# Mutating a nanobody against a hemerythrin-like protein

The starting design is a 122-residue nanobody that sits against a largely helical surface of its target, a hemerythrin-like domain-containing protein from Chloroflexota.

Target sequence: MPGDLFNFEMEFRLGIREIDEEHACLVNMINTVHNLISSGSKEEARRYFKETLANYVDEHFTHEEAYMERIGFPQVEEHRLIHARFKQTMQEILPKIDSLDESAFRAALTDTYTWIIQHIGKTDRRYVSYQRP

Starting nanobody: QVQLQESGGGLVQPGGSLRLSCAASGFTLSRAFMSWVRQAPGEGREWVSSITALLGFTYYADSVKGRFTIARDNVKNTLYLLMDSLKSDDTAVYYCAKNADYDVELGRFAYWGQGTQVTVSS

A model of the two together, with the target as the first chain:
Amino acid sequence: MPGDLFNFEMEFRLGIREIDEEHACLVNMINTVHNLISSGSKEEARRYFKETLANYVDEHFTHEEAYMERIGFPQVEEHRLIHARFKQTMQEILPKIDSLDESAFRAALTDTYTWIIQHIGKTDRRYVSYQRP
Amino acid sequence: QVQLQESGGGLVQPGGSLRLSCAASGFTLSRAFMSWVRQAPGEGREWVSSITALLGFTYYADSVKGRFTIARDNVKNTLYLLMDSLKSDDTAVYYCAKNADYDVELGRFAYWGQGTQVTVSS
């Protein structure tokens, strides 16, 4: 197999308790959608994705941005733009979730997971290194 | 049955450009997490770029950011790697790869093409 495309396990924790807890919650919500699909609860999976997961992501972005402001992270506005682009993409796909076939819905879930993990592992880590005692 | 066939490699001078193609069959590209991976002589494989399935998020290795662009044509079911500002360090065999469906472990490639040689020579 090729080298590490993404090493999500090693790059997941940032060392900021409240943020790490929310990141773990996001991963658990993605796993919940996956488990609902696997158990045949397809309508519940789509509802959970649209209503529970999507809302929690938005709330998490708000908390994360507030944290960055509190510590004086100079690139907070660039980070807000990254969050806004993801929100825009979600706003475009959410109305279509119920009409996707199962393969496309699974792809949307995988894409969302990929974005969250990449964002946590690379983008969010930038403000961790800016912390001052 | 999934098949991937790369093309578009060749010899190019430093600073030049190439477009690699990966013709896919047996699945729909917009339903698959797709990647380009390269292997230079005597080296391990190095991830280059990826595009996610439905939502189309793109990712790049630091060594190619700003110079390479991953794209797809859903009508032709073809993945591309547009390579600009090529350097001798970009010399490698470039592979198109597909992740397994429904797999949240994103570093796992289930299917590979045969590869296409890119040689950047001064």

All structures and binding changes here come from computational prediction, not measurement. Numbering is sequential along each chain and follows no antibody scheme.

Of the binder's three variable loops, CDR2 makes the broadest contact. The backbone of A53, L54 and L55 hydrogen-bonds to target D111, while the side chains of L54, L55 and F57 cover a mostly nonpolar patch that includes target F86, I93, A108 and W115. In CDR1, R31 forms a salt bridge with target D101, and CDR3 reaches target F6, F8, S103, R106 and Y113.

Each variant is built on, and compared with, the best design so far, called the template.

## D101N/L106G

Both mutations lie in CDR3. The binder's own D101 has no steady target contact, while L106 rests against target F6 and F8. With D101N/L106G, the complex is predicted to be far more stable, and this variant becomes the template.

Neither new residue holds a steady contact, but the pose shifts. Binder T52 gains a hydrogen bond to target D111, and binder Y102 leaves target R106 for F6 and T110. Removing a charge and a bulky side chain may let the binder settle better, though neither mutation can be credited alone.

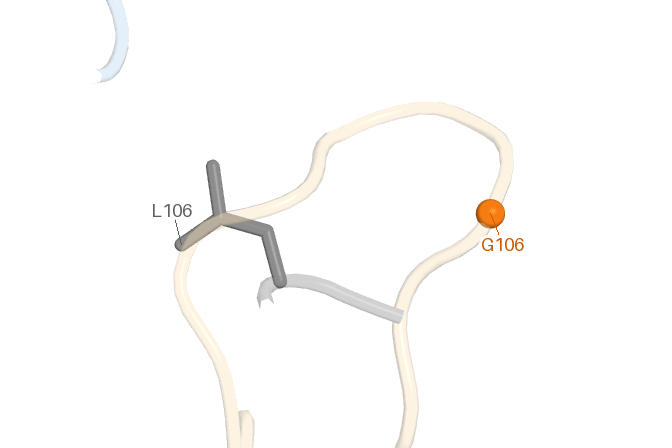
L106G, with the old binder laid onto the new pose and no target residue near enough to draw; close-ups show old side chains in gray, new ones in orange and target residues in blue. In every panel, a dashed line is a polar contact in that particular model; the description keeps to bonds found in a majority of the models.

## F33L

In the template, F33 of CDR1 only grazes target T114. With F33L, the modelled complex seems more tightly bound, and the mutation is carried forward.

L33 has no steady target contact in this variant, so contacts do not explain the gain. A smaller hydrophobic side chain may leave neighboring loops more room.

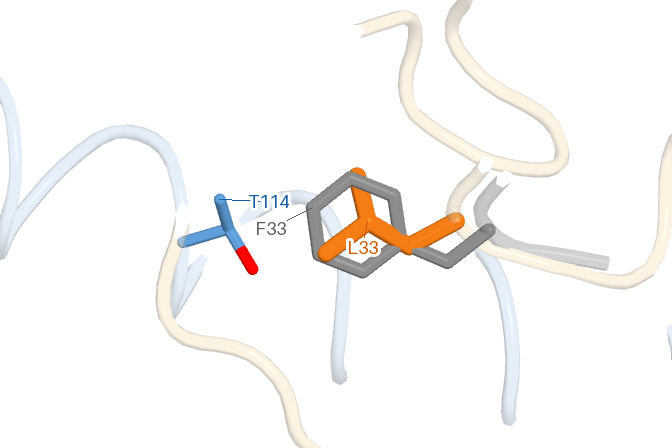
F33L in the binder, beside target T114.

## R31Y

R31 in CDR1 forms a salt bridge with target D101, hydrogen-bonds to S103 and lies against S103 and A104. In predicted binding, the R31Y variant is essentially unchanged, so the template stays.

Tyrosine keeps the packing and hydrogen-bonds to target D101, while binder T52 loses its hydrogen bond to target D111. A positive charge at position 31 appears dispensable.

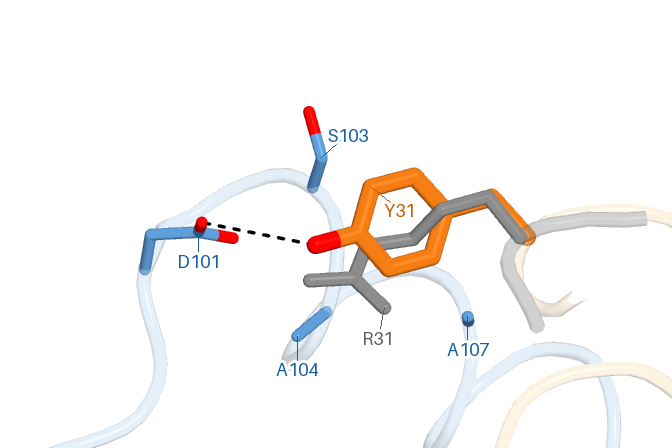
R31Y with target D101, S103, A104 and A107.

## L55R

L55 in CDR2 nestles among target T89, I93, A108 and D111, with its backbone bonded to D111. The computed consequence of L55R is that binding worsens greatly, and leucine is retained.

The variant cannot be placed reliably on the target, so its contacts are unknown. A long, charged side chain probably fits poorly in this largely nonpolar site, even with an aspartate nearby.

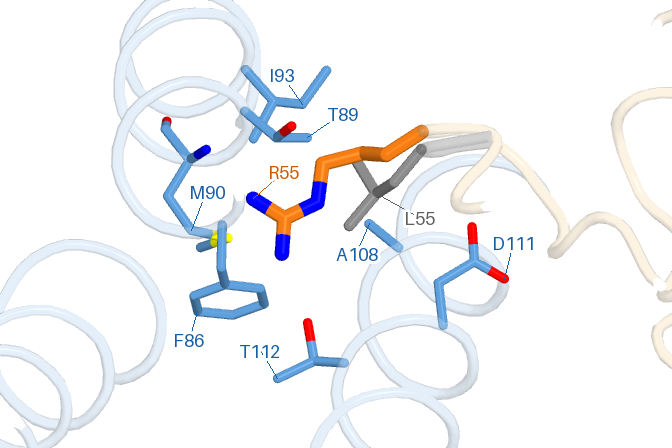
L55R laid onto the template's pose, with target F86, T89, M90, I93, A108, D111 and T112.

## A53G/E105G

A53 in CDR2 touches target A107 and bonds through its backbone to D111, while E105 in CDR3 forms a salt bridge with target K122. For A53G/E105G, predicted binding moves sharply downward, and neither mutation is kept.

No dependable pose emerges. The glycines remove a methyl group and a charge, and may also loosen both loops, but their separate effects cannot be read from this variant.

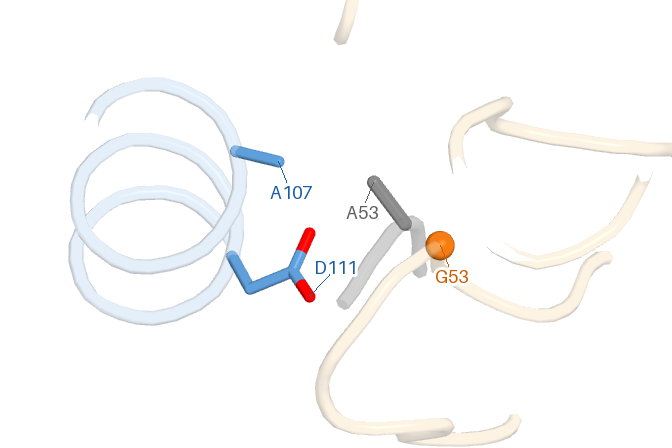
A53G with target A107 and D111.

## Y102R

Y102 in CDR3 lies against target F6, T110 and Y113 and makes a backbone hydrogen bond to T114. If the binder acquires Y102R, the complex is expected to be far less stable, so tyrosine stays.

Arginine still reaches target F6, T110 and Y113, but the hydrogen bond is lost. The aromatic ring likely fills this surface in a way that also positions the backbone. Touching the same neighbors does not guarantee the same fit.

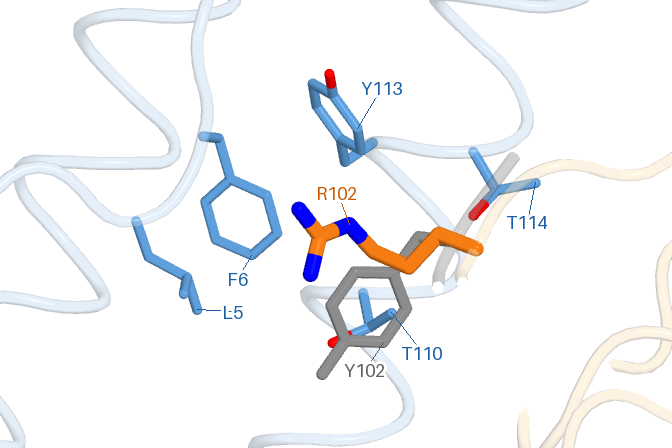
Y102R with target L5, F6, T110, Y113 and T114.

## E105D

This mutation shortens binder E105, the salt-bridge partner of target K122, by one methylene group. In the E105D variant, the binder's predicted hold on the target is much weaker, and the template stands.

Aspartate makes no steady target contact, and binder Y102 loses its backbone hydrogen bond to target T114. Since the charge is the same, reach seems to matter. That would also fit the A53G/E105G result, where this side chain is absent altogether.

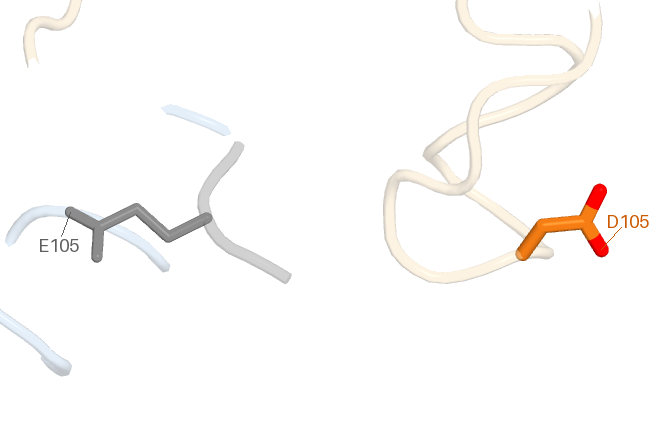
E105D, with the old binder laid onto the new pose and no target residue close enough to show.

## L29F

L29 in CDR1 has no steady contact with the target. With L29F, the complex seems more tightly bound in the prediction, and this variant becomes the template.

F29 makes no steady contact either, but nearby binder R31 rearranges. It gains packing against target R106 and gives up its salt bridge to D101, hydrogen bond to S103 and contact with A104. The larger ring may reshape CDR1 from within, though these contacts alone do not account for the gain.

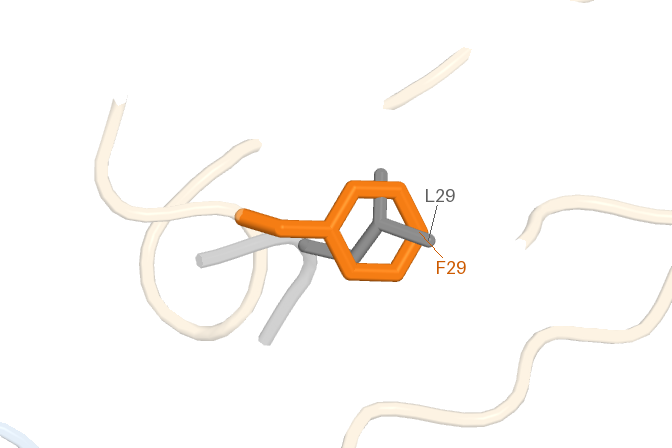
L29F, with the old binder laid onto the new pose and no target residue within drawing range.

## L54M/Y102G

Binder L54 touches target A104 and A108, and binder Y102 touches target T110 and Y113. They also make backbone hydrogen bonds to target D111 and T114, respectively. In computed binding, the L54M/Y102G variant is severely impaired, and it is set aside.

Methionine keeps leucine's contacts and adds target L100 and A107, whereas G102 merely brushes T114. Binder R31 trades its contact with target R106 for a hydrogen bond to S103. Loss of the tyrosine ring is a plausible cause, given Y102R, but L54M may also contribute.

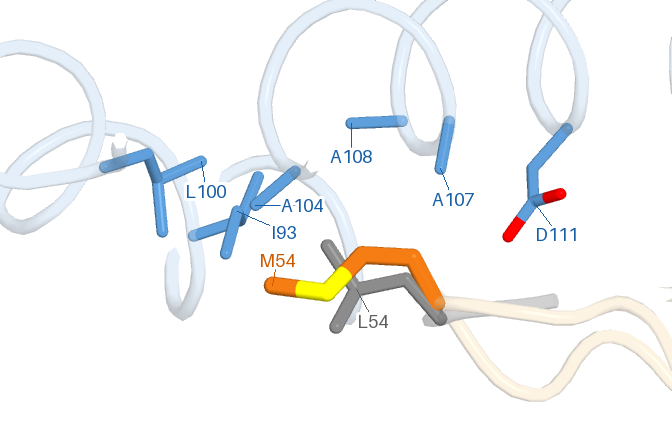
L54M with target I93, L100, A104, A107, A108 and D111.

## L54T

Here binder L54, which covers target A104 and A108, changes alone. The predicted consequence of L54T is that binding worsens, so leucine remains.

Threonine preserves the backbone bond to target D111 but rests against A107 instead, and binder Y59 loses contact with target T114. A short, polar side chain probably covers this alanine-rich stretch of helix less well.

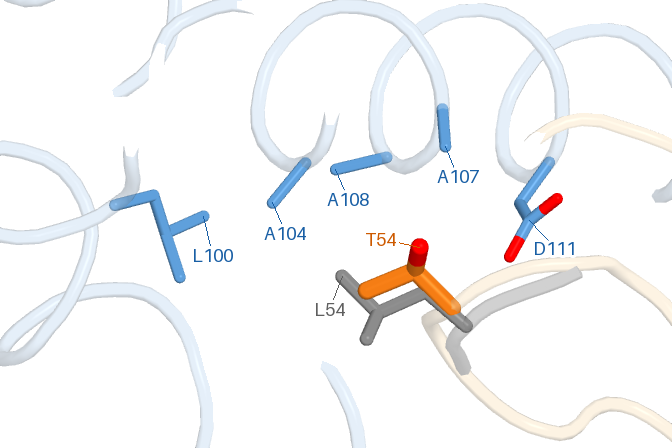
L54T with target L100, A104, A107, A108 and D111.

## F57S

F57 in CDR2 sits against target F86, T89, D111 and W115. With F57S, the direction of modelled binding is steeply downward, and the template is unchanged.

The prediction does not settle on a trustworthy arrangement. Serine is presumably too small and polar to replace a ring that meets the target's own aromatic side chains.

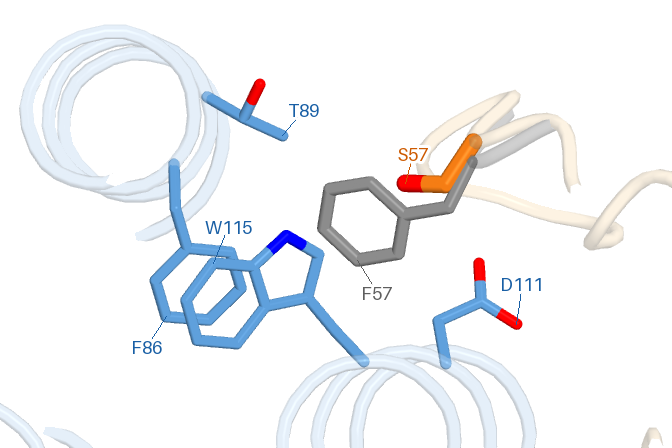
F57S with target F86, T89, D111 and W115.

## L55I/G56R

Binder L55 contacts target T89, I93, A108 and D111, while its neighbor G56 only skims D111. Given L55I/G56R, the complex is expected to be about as stable as before, and the pair is not adopted.

Isoleucine loses target T89 and I93 but keeps A108 and D111, including the backbone bond. R56 still only skims D111. Position 55 seems to tolerate a hydrophobic residue of leucine's size, although the mutations could be offsetting each other.

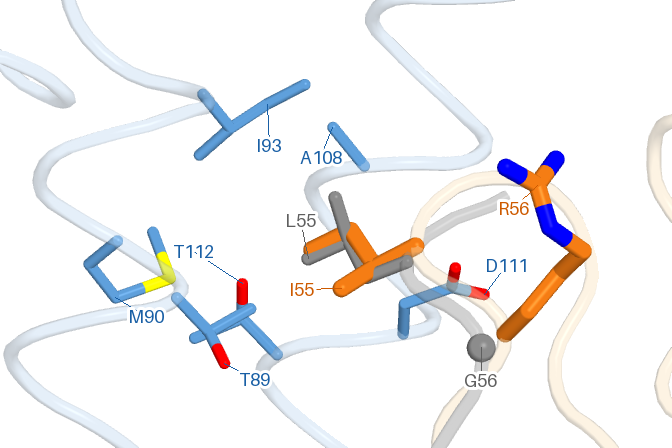
L55I/G56R with target T89, M90, I93, A108, D111 and T112.

## L55W

Tryptophan replaces binder L55 in its site among target T89, I93, A108 and D111. With L55W, the modelled complex seems far more loosely bound, and leucine stays.

The ring exchanges target A108 for T112 while the other contacts at this position persist, and binder L54 loses target A104. The extra bulk probably nudges CDR2 out of place. Taken with arginine and isoleucine, this suggests that the site selects for size as well as hydrophobicity.

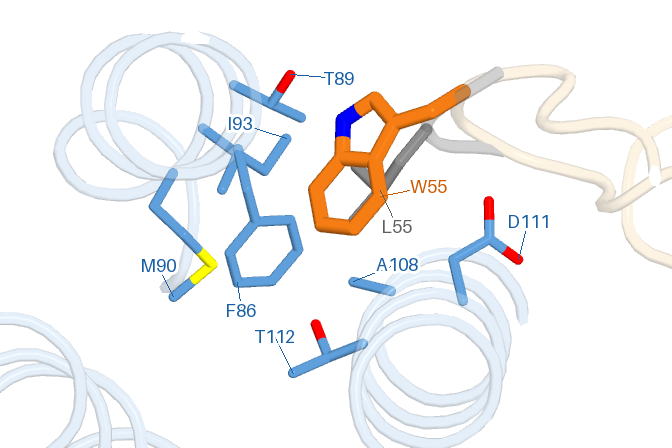
L55W with target F86, T89, M90, I93, A108, D111 and T112.

## R31S/A53G

In this template, binder R31 lies along target S103, R106 and A107, and binder A53 makes its backbone bond to target D111. In the R31S/A53G variant, the binder's computed hold is weaker, so neither mutation is carried forward.

Serine scarcely reaches target S103 and A107, glycine keeps the backbone bond, and binder L54 loses target A104. Since R31Y is tolerated in an earlier template, bulk may matter more than charge at position 31. However, both variants containing A53G fare worse, so added flexibility could also be responsible.

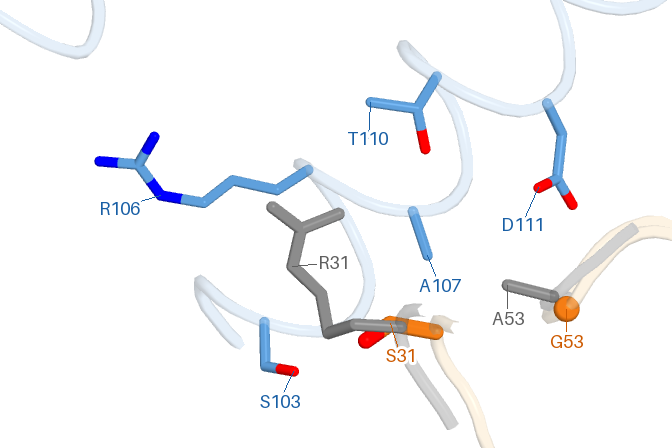
R31S/A53G with target S103, R106, A107, T110 and D111.

## D103I

D103 in CDR3 makes only glancing contact with target I117. In predicted binding, the D103I variant is about the same, and the template is kept.

Isoleucine makes similarly faint contact with target Y113. This position probably engages the target too little for its chemistry to matter much.

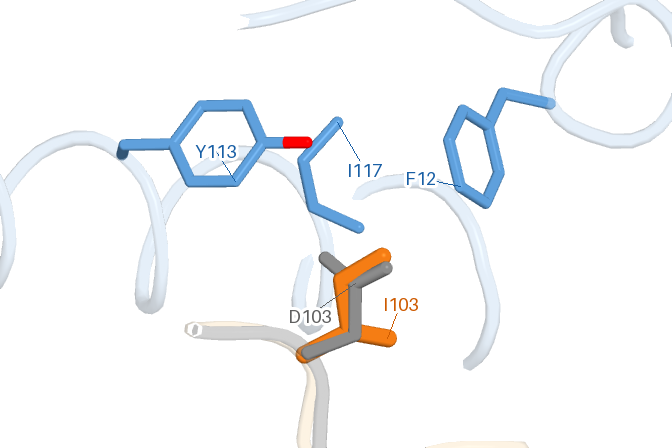
D103I with target F12, Y113 and I117.

## The best design and what the target favors

The best design overall is L29F/F33L/D101N/L106G. It is predicted to bind far better than the start, with a confidently modelled interface.

Final nanobody: QVQLQESGGGLVQPGGSLRLSCAASGFTFSRALMSWVRQAPGEGREWVSSITALLGFTYYADSVKGRFTIARDNVKNTLYLLMDSLKSDDTAVYYCAKNANYDVEGGRFAYWGQGTQVTVSS

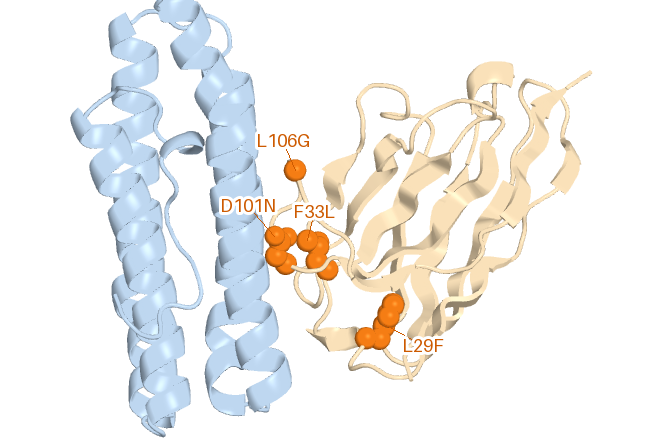
The whole final complex, with the target pale blue, the binder pale orange and the side chains that differ from the start as orange spheres.

The predictions favor a CDR2 that surrounds target D111 with hydrogen bonds from T52 and the backbone of residues 53 to 55. Around that anchor, they prefer leucine over threonine at binder position 54, a medium-sized aliphatic side chain at 55, and an aromatic ring at 57 facing target F86 and W115. In CDR3, they favor tyrosine at 102 against target T110 and Y113. They also prefer glutamate at binder position 105, although its salt bridge to target K122 is seen in an earlier template and is not among the final contacts.

Outside this core, the favored binder has phenylalanine at 29, leucine at 33 and the N101/G106 pair, which seem to act mostly indirectly. Of these, only L33 touches the target in the final model, at T114. Binder position 31 accepts arginine or tyrosine, and 103 accepts aspartate or isoleucine. The predictions argue against charge or great bulk at 55, small polar residues at 54 or 57, losing the ring at 102, shortening 105 and, less certainly, serine at 31 or glycine at 53.